Designing a minibinder against an acyl-CoA-binding protein homolog

The site on this target, a protein similar to the acyl-CoA-binding protein homolog P31824, poses a problem of mixed chemistry. Its largely helical surface sets aliphatic and aromatic side chains among lysines and glutamines, so a binder has to cover oily patches without stranding polar groups away from water.

Target sequence: MPSEGSAEFQAAAAKIQQLQKMPDTETLKEIYALFKQVTVGDVTPADKPGFTDFQGKAKYAAREKIKGMSAEEAEQKYIAIVDRLVAEIGLKA

Starting minibinder, 63 residues: SEESEEEMRAKYKRAVRDAKEELKKNGATDEEIRLILELYFQSTGDSRNIDLMLEAVEEVLSE

In silico complex, binder last:
Amino acid sequence: MPSEGSAEFQAAAAKIQQLQKMPDTETLKEIYALFKQVTVGDVTPADKPGFTDFQGKAKYAAREKIKGMSAEEAEQKYIAIVDRLVAEIGLKA
Amino acid sequence: SEESEEEMRAKYKRAVRDAKEELKKNGATDEEIRLILELYFQSTGDSRNIDLMLEAVEEVLSE
Repeated sequence: MPSEGSAEFQAAAAKIQQLQKMPDTETLKEIYALFKQVTVGDVTPADKPGFTDFQGKAKYAAREKIKGMSAEEAEQKYIAIVDRLVAEIGLKA
Repeated sequence: SEESEEEMRAKYKRAVRDAKEELKKNGATDEEIRLILELYFQSTGDSRNIDLMLEAVEEVLSE
């Protein structure tokens, strides 16, 4: 069952599309995986992509790296990364 | 007042086109561009518009 996460997590998530520029790809993979860990939980074998699914392979790999991480830890890491991005990049006016 | 679905789709397509052009300038392949945009839209809490955002990615990258 999907989770919305804490209010603090939700506030951080709302800022991603308000950043003045897009974060780099590796950072995007990291925050994607953390977001899914909070909202869905561990990646499962049912999530495994097909051979030709380039996007799915990258997404699955990112989530697998943090398999087993608690939702609480995932929220804290997500928030910390977003706070860093806001400080480094800035928000749109 | 609320934006219509058509207005939101146009806004997302504009944003996607701008991002695509920047990423192509930096040497990203079509597959990488699609991945980056999907990651960007799927790492936020705005689930109500995710389908429109992903549709915009597909439409722009199919042009």

The structures and binding effects described here are computed, not measured. The starting binder meets the target mainly through its second helix and the following loop. Each mutant is made from, and compared with, the best design so far, called the parent.

1. Problem: A colleague thinks that E32→H with L39→P, both in binder helix 2, weakens binding. Is that so? Solution: Yes, predicted binding is far weaker, and the parent stays. Binder L39 originally rests against target L28, K29 and Y32, while E32 only grazes target F54. The mutant cannot be placed reliably on the target. Proline lacks a backbone NH, so it may disrupt the helix as well as remove leucine's packing.

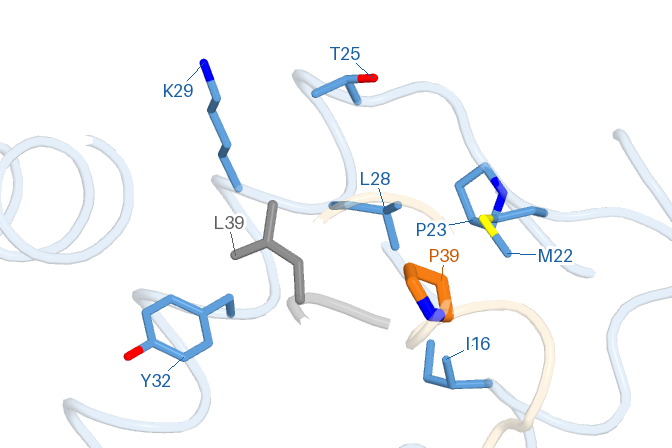
L39→P overlaid on the parent's pose near target L28, K29 and Y32, with the old side chain gray, the new one orange and target residues blue. Each close-up shows one of several predicted models, with close polar atoms joined by dashes; some don't hold up in repeat predictions, and the text doesn't count them.

2. Problem: What is the expected outcome of E31→D in helix 2 with T44→S in the loop? Solution: Probably improved binding, and this mutant becomes the parent. Binder D31 keeps glutamate's contact with target F54 and its backbone hydrogen bond to Q55. Binder T44 bonds to the backbone of target A13, whereas S44 lies against target I16 and hydrogen-bonds to Q17. Binder G45 now bonds to A13, backbone to backbone. Losing threonine's methyl may let the loop settle better, though neither mutation is tested alone.

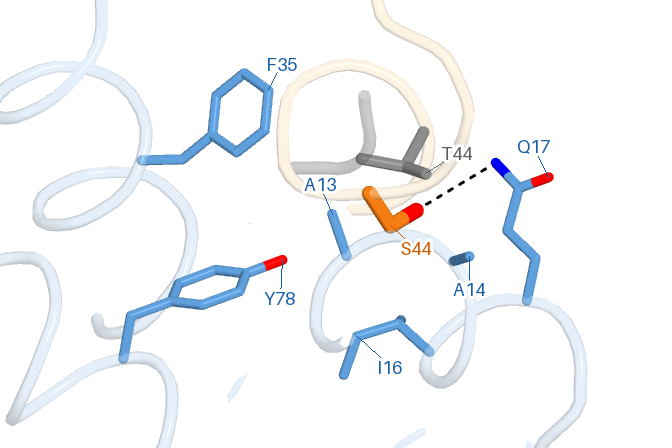
T44→S with target A13, I16 and Q17.

3. Problem: Summarise the binding consequence of F41→Y and Q42→E in helix 2 with N49→R in the loop. Solution: Enhanced binding is predicted, and all three carry forward. Binder Q42 hydrogen-bonds to target K59; E42 forms salt bridges with both K36 and K59 while still leaning on target Y32. Binder S43 also gains contact with target F35. Either ring at position 41 only brushes target Q17, and position 49 has no lasting partner. Charge pairing is the likeliest explanation, although it is not isolated.

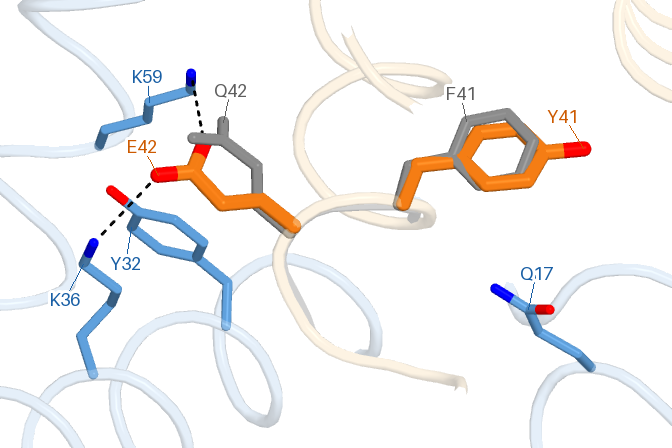
Q42→E and F41→Y with target Q17, Y32, K36 and K59.

4. Problem: Evaluate E38→F in helix 2, S44→G in the loop and M53→L in helix 3 against the parent. Solution: The mutant probably underperforms and is set aside. Binder F38 gives up the salt bridge to target K59 and finds no replacement. G44 only skims the target, where serine engages I16 and Q17, and L53 loses a faint contact with Q17. The missing polar interactions plausibly outweigh new contacts made by neighbouring residues.

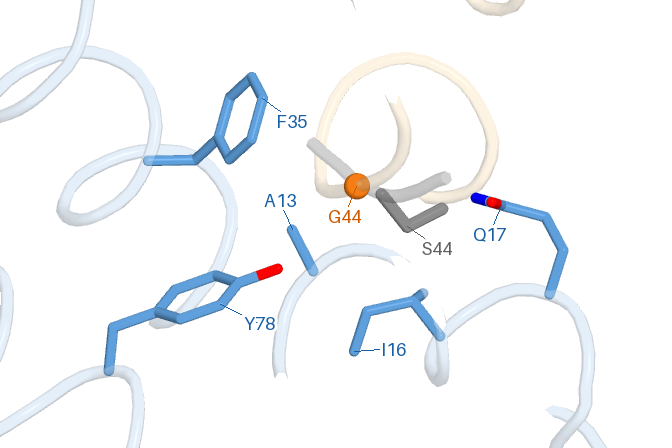
S44→G with target A13, I16, Q17, F35 and Y78.

5. Problem: Is my colleague justified in expecting stronger binding from K20→V in helix 1 with S47→R in the loop? Solution: No, modelled binding is weaker, so the parent stands. Position 20 has no stable contact either way, and R47 loses serine's light touch on target E4 and F35. Those small changes explain little. Elsewhere, binder E42 loses its bridge to target K36 and binder S43 leaves F35, so the cost may be indirect.

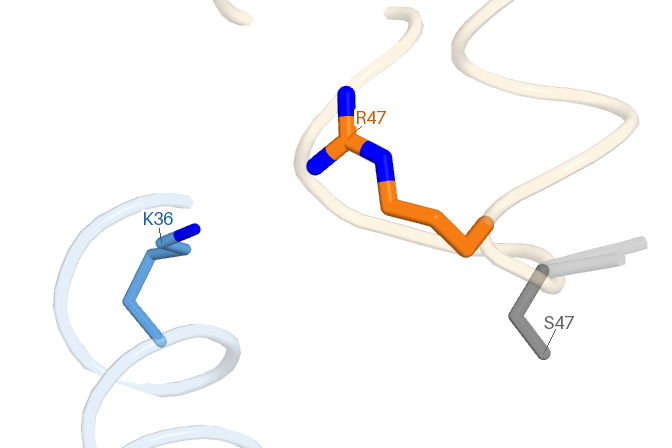
S47→R with target K36, the parent overlaid on the mutant's pose.

6. Problem: What should we expect from R34→E with E42→Q, both in helix 2? Solution: Probably diminished binding, and neither is kept. Position 34 lies against target Q55 with either charge. Binder Q42 still meets target Y32, but exchanges the salt bridges to K36 and K59 for a hydrogen bond to K59. This supports the reading of mutant 3, although the charge reversal at 34 may contribute.

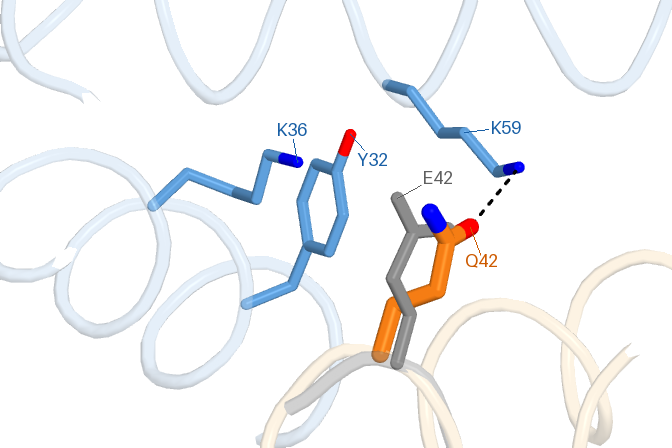
E42→Q with target Y32, K36 and K59.

7. Problem: Summarise the effect of I36→T and Y40→M in helix 2 with I50→V in helix 3. Solution: Greatly reduced binding is predicted, and the parent remains. Binder Y40 spans target I16, Q17, M22 and L28. M40 keeps I16 and L28, adds P23 and bonds to Q17 through its backbone, but leaves M22. Binder T36 hydrogen-bonds to target T25, where isoleucine packs, and reaches M22, while the shorter V50 loses target F35. The new contacts apparently cannot replace the lost ring and hydrophobic bulk.

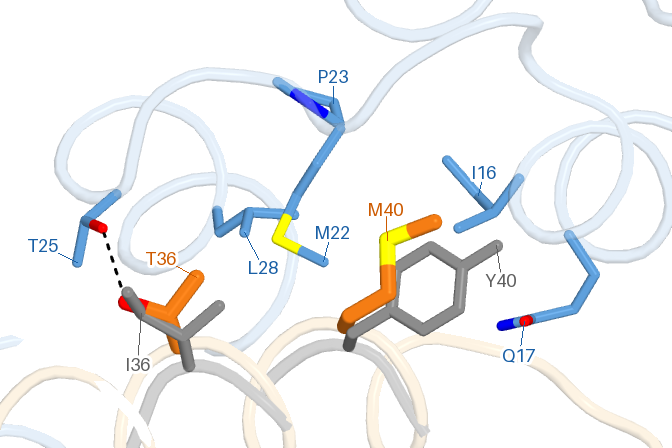
Y40→M and I36→T with target I16, Q17, M22, P23, T25 and L28.

8. Problem: How does M53→Q with E58→A, both in helix 3, compare with the parent? Solution: It probably matches the parent, which is retained. Binder Q53 turns a glancing contact with target Q17 into a hydrogen bond, and binder position 58 stays out of the interface. A new hydrogen bond may bring little when both partners could otherwise bond to water.

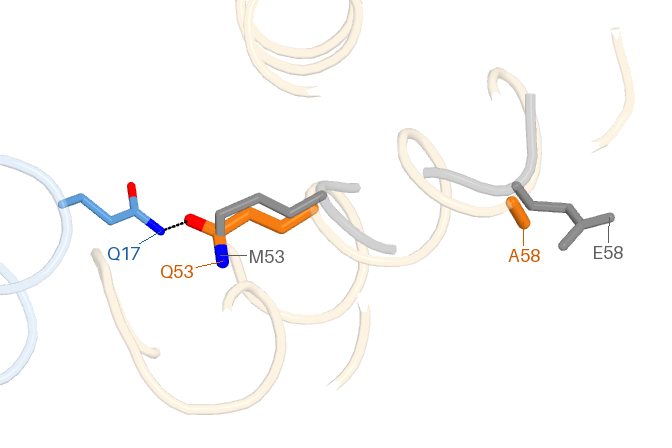
M53→Q and E58→A with target Q17.

9. Problem: My colleague expects poorer binding from R34→I and Y40→L in helix 2 with S43→G in the loop. Do you agree? Solution: Yes, computed binding is much poorer, and the mutant is dropped. Binder L40 holds target M22 and L28 but no longer reaches I16 or Q17. G43 keeps the backbone hydrogen bond to target Y78, yet loses serine's fit against I31, Y32 and F35. Position 34 still meets target Q55. The smaller side chains at 40 and 43 probably leave the site underfilled.

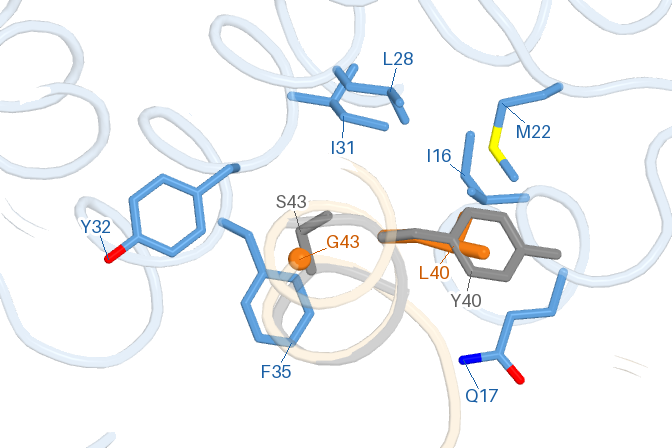
S43→G and Y40→L with target I16, Q17, M22, L28, I31, Y32 and F35.

10. Problem: What is the expected outcome of I36→A, E38→L and L39→I, all in helix 2? Solution: Probably much diminished binding, leaving the parent in place. Binder A36 scarcely reaches target T25, which isoleucine covers, and L38 cannot form the salt bridge to target K59. I39 retains leucine's partners and adds K59. Lost packing and charge pairing could account for the result, and isoleucine's branch near the backbone may also suit position 39 less well.

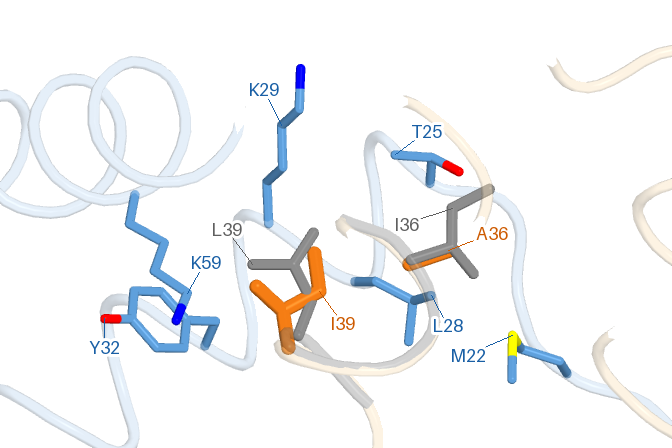
L39→I and I36→A with target M22, T25, L28, K29, Y32 and K59.

11. Problem: Summarise what L39→M in helix 2 and G45→M in the loop do to binding. Solution: Predicted binding falls sharply, and neither carries forward. Binder M39 keeps target L28, K29 and Y32 and adds K59. M45 loses glycine's backbone bond to target A13 and only grazes Q17 and F35. Binder E42 also parts from target K36, and binder I50 from F35. The loop may need a shape that glycine adopts more easily, though M39 could share the blame.

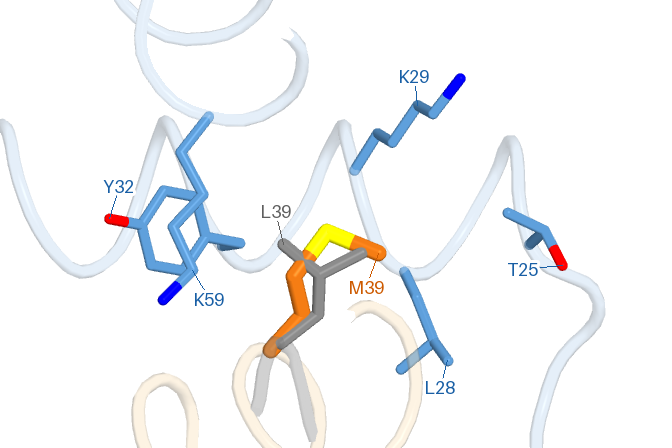
L39→M with target L28, K29, Y32 and K59.

12. Problem: Evaluate the helix 2 mutations E32→A, L39→H and E42→P against the parent. Solution: The mutant probably underperforms by a wide margin and is discarded. No dependable bound arrangement emerges, so its contacts are unknown. Binder E32 has only a faint contact to lose. More plausibly, polar histidine is ill suited to leucine's place beside target L28 and Y32, while proline removes the charge facing target K36 and K59 and strains the helix.

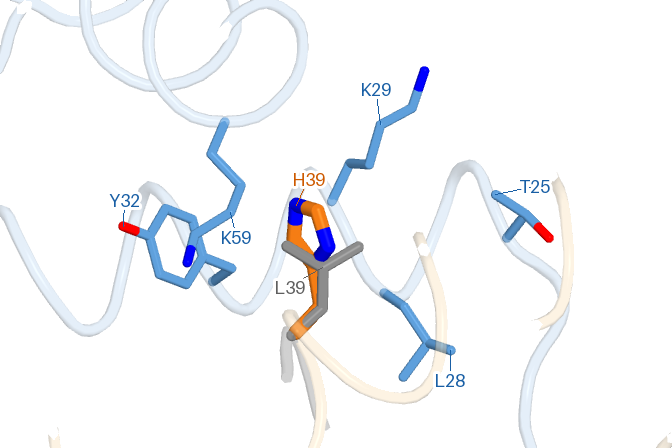
L39→H with target L28, K29, Y32 and K59.

13. Problem: Is it true, as my colleague thinks, that L37→V, Y41→G and E42→F in helix 2 weaken binding? Solution: Yes, a large loss is predicted, and the parent stays. Binder F42 still rests on target Y32 but cannot bridge to K36 or K59, and binder S43 loses its packing against target Y32 and F35. Positions 37 and 41 have only marginal contacts to begin with, but valine and glycine favor helices less than the residues they replace, which may compound the lost charge.

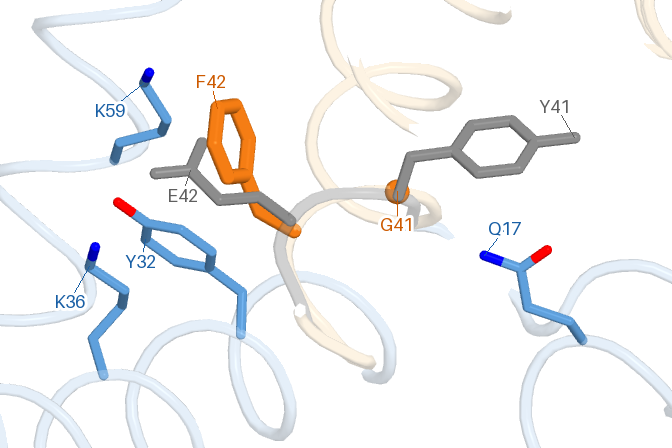
E42→F and Y41→G with target Q17, Y32, K36 and K59.

14. Problem: What outcome is expected from Y12→F in helix 1 with E38→H and Y40→F in helix 2? Solution: Probably diminished binding, so none is adopted. Binder F40 keeps tyrosine's partners, and position 12 remains outside the interface. H38 replaces the salt bridge to target K59 with a hydrogen bond and packing, while binder I36 slips off target T25. The lost charge is a reasonable suspect, but a role for either tyrosine hydroxyl cannot be excluded.

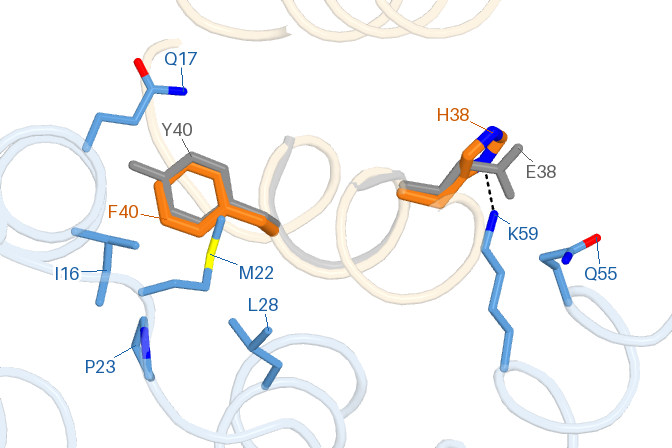
Y40→F and E38→H with target I16, Q17, M22, L28 and K59.

15. Problem: Summarise the consequence of A19→L in helix 1 with L35→H and L39→I in helix 2. Solution: Much reduced binding is expected, and the parent is kept. Binder L35 covers target F54, Q55 and A58, whereas H35 retains only Q55; binder D31 also loses F54. L19 firms up a contact with target M22, and I39 again adds target K59 to leucine's partners. Uncovering the hydrophobic patch may outweigh these gains, and I39 may carry its own cost.

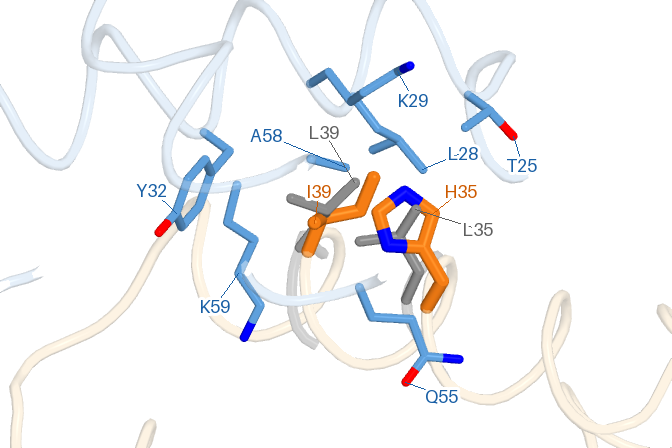
L39→I and L35→H with target L28, K29, Y32, Q55, A58 and K59.

16. Problem: How do L39→E and Y40→V in helix 2 with S44→H in the loop fare against the parent? Solution: They probably fare far worse and are not retained. The mutant has no trustworthy position on the target. Judging from the parent, E39 would put a charge against target L28 and Y32, V40 would cover less than tyrosine, and H44 might crowd target I16 and Q17.

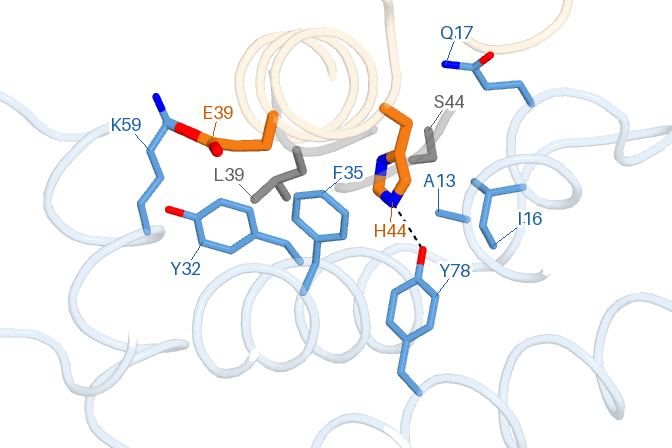
S44→H and L39→E with target I16, Q17, Y32 and K59.

17. Problem: My colleague expects tighter binding from L37→M with E42→G, both in helix 2. What is your opinion? Solution: Predicted binding is far weaker, so the parent stands. Binder G42 forfeits the salt bridges to target K36 and K59 and hardly meets Y32, and binder G45 loses its backbone bond to target A13. M37 gives up only a slight touch on target M22. Lost charge and a looser helix end are the likeliest causes.

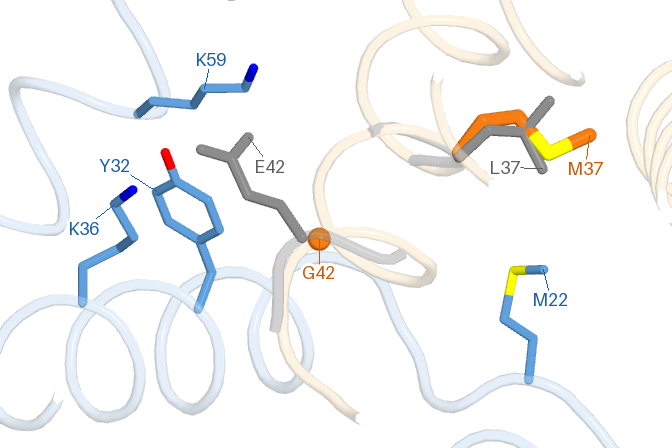
E42→G and L37→M with target M22, Y32, K36 and K59.

The best design overall is mutant 3, carrying E31→D, F41→Y, Q42→E, T44→S and N49→R. It is predicted to bind far better than the starting design, and its interface is modelled with confidence.

Final sequence: SEESEEEMRAKYKRAVRDAKEELKKNGATDDEIRLILELYYESSGDSRRIDLMLEAVEEVLSE

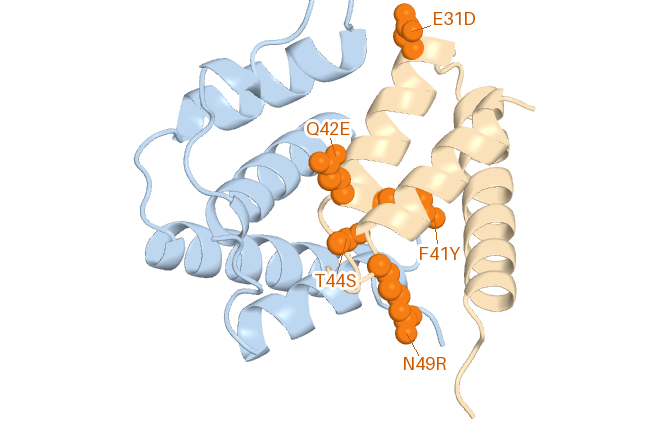
The final complex, with the target pale blue, the binder pale orange and side chains that differ from the start as orange spheres.

What does this target want? Every mutant combines mutations, so preferences at single positions are inferences. The predictions favor a helix with a hydrophobic face: binder L35 against target F54 and A58, binder I36 against target T25, binder L39 against target L28, K29 and Y32, and a large aromatic at 40, preferably tyrosine, across target I16, Q17, M22 and L28. Beside that face they favor acids, with binder E38 pairing with target K59 and binder E42 with both K36 and K59.

In the loop, the predictions favor small residues, with binder S43, S44 and G45 hydrogen-bonding to target Y78, Q17 and A13 respectively, and binder I50 just beyond them covering target F35. They disfavor proline or glycine in helix 2, loss of either lysine-facing acid, and smaller or polar residues on the hydrophobic face. They also argue against adding bulk to the loop at 44 or 45, trimming S43 or S44 to glycine, and replacing L39, where even isoleucine and methionine appear only in mutants with much weaker predicted binding.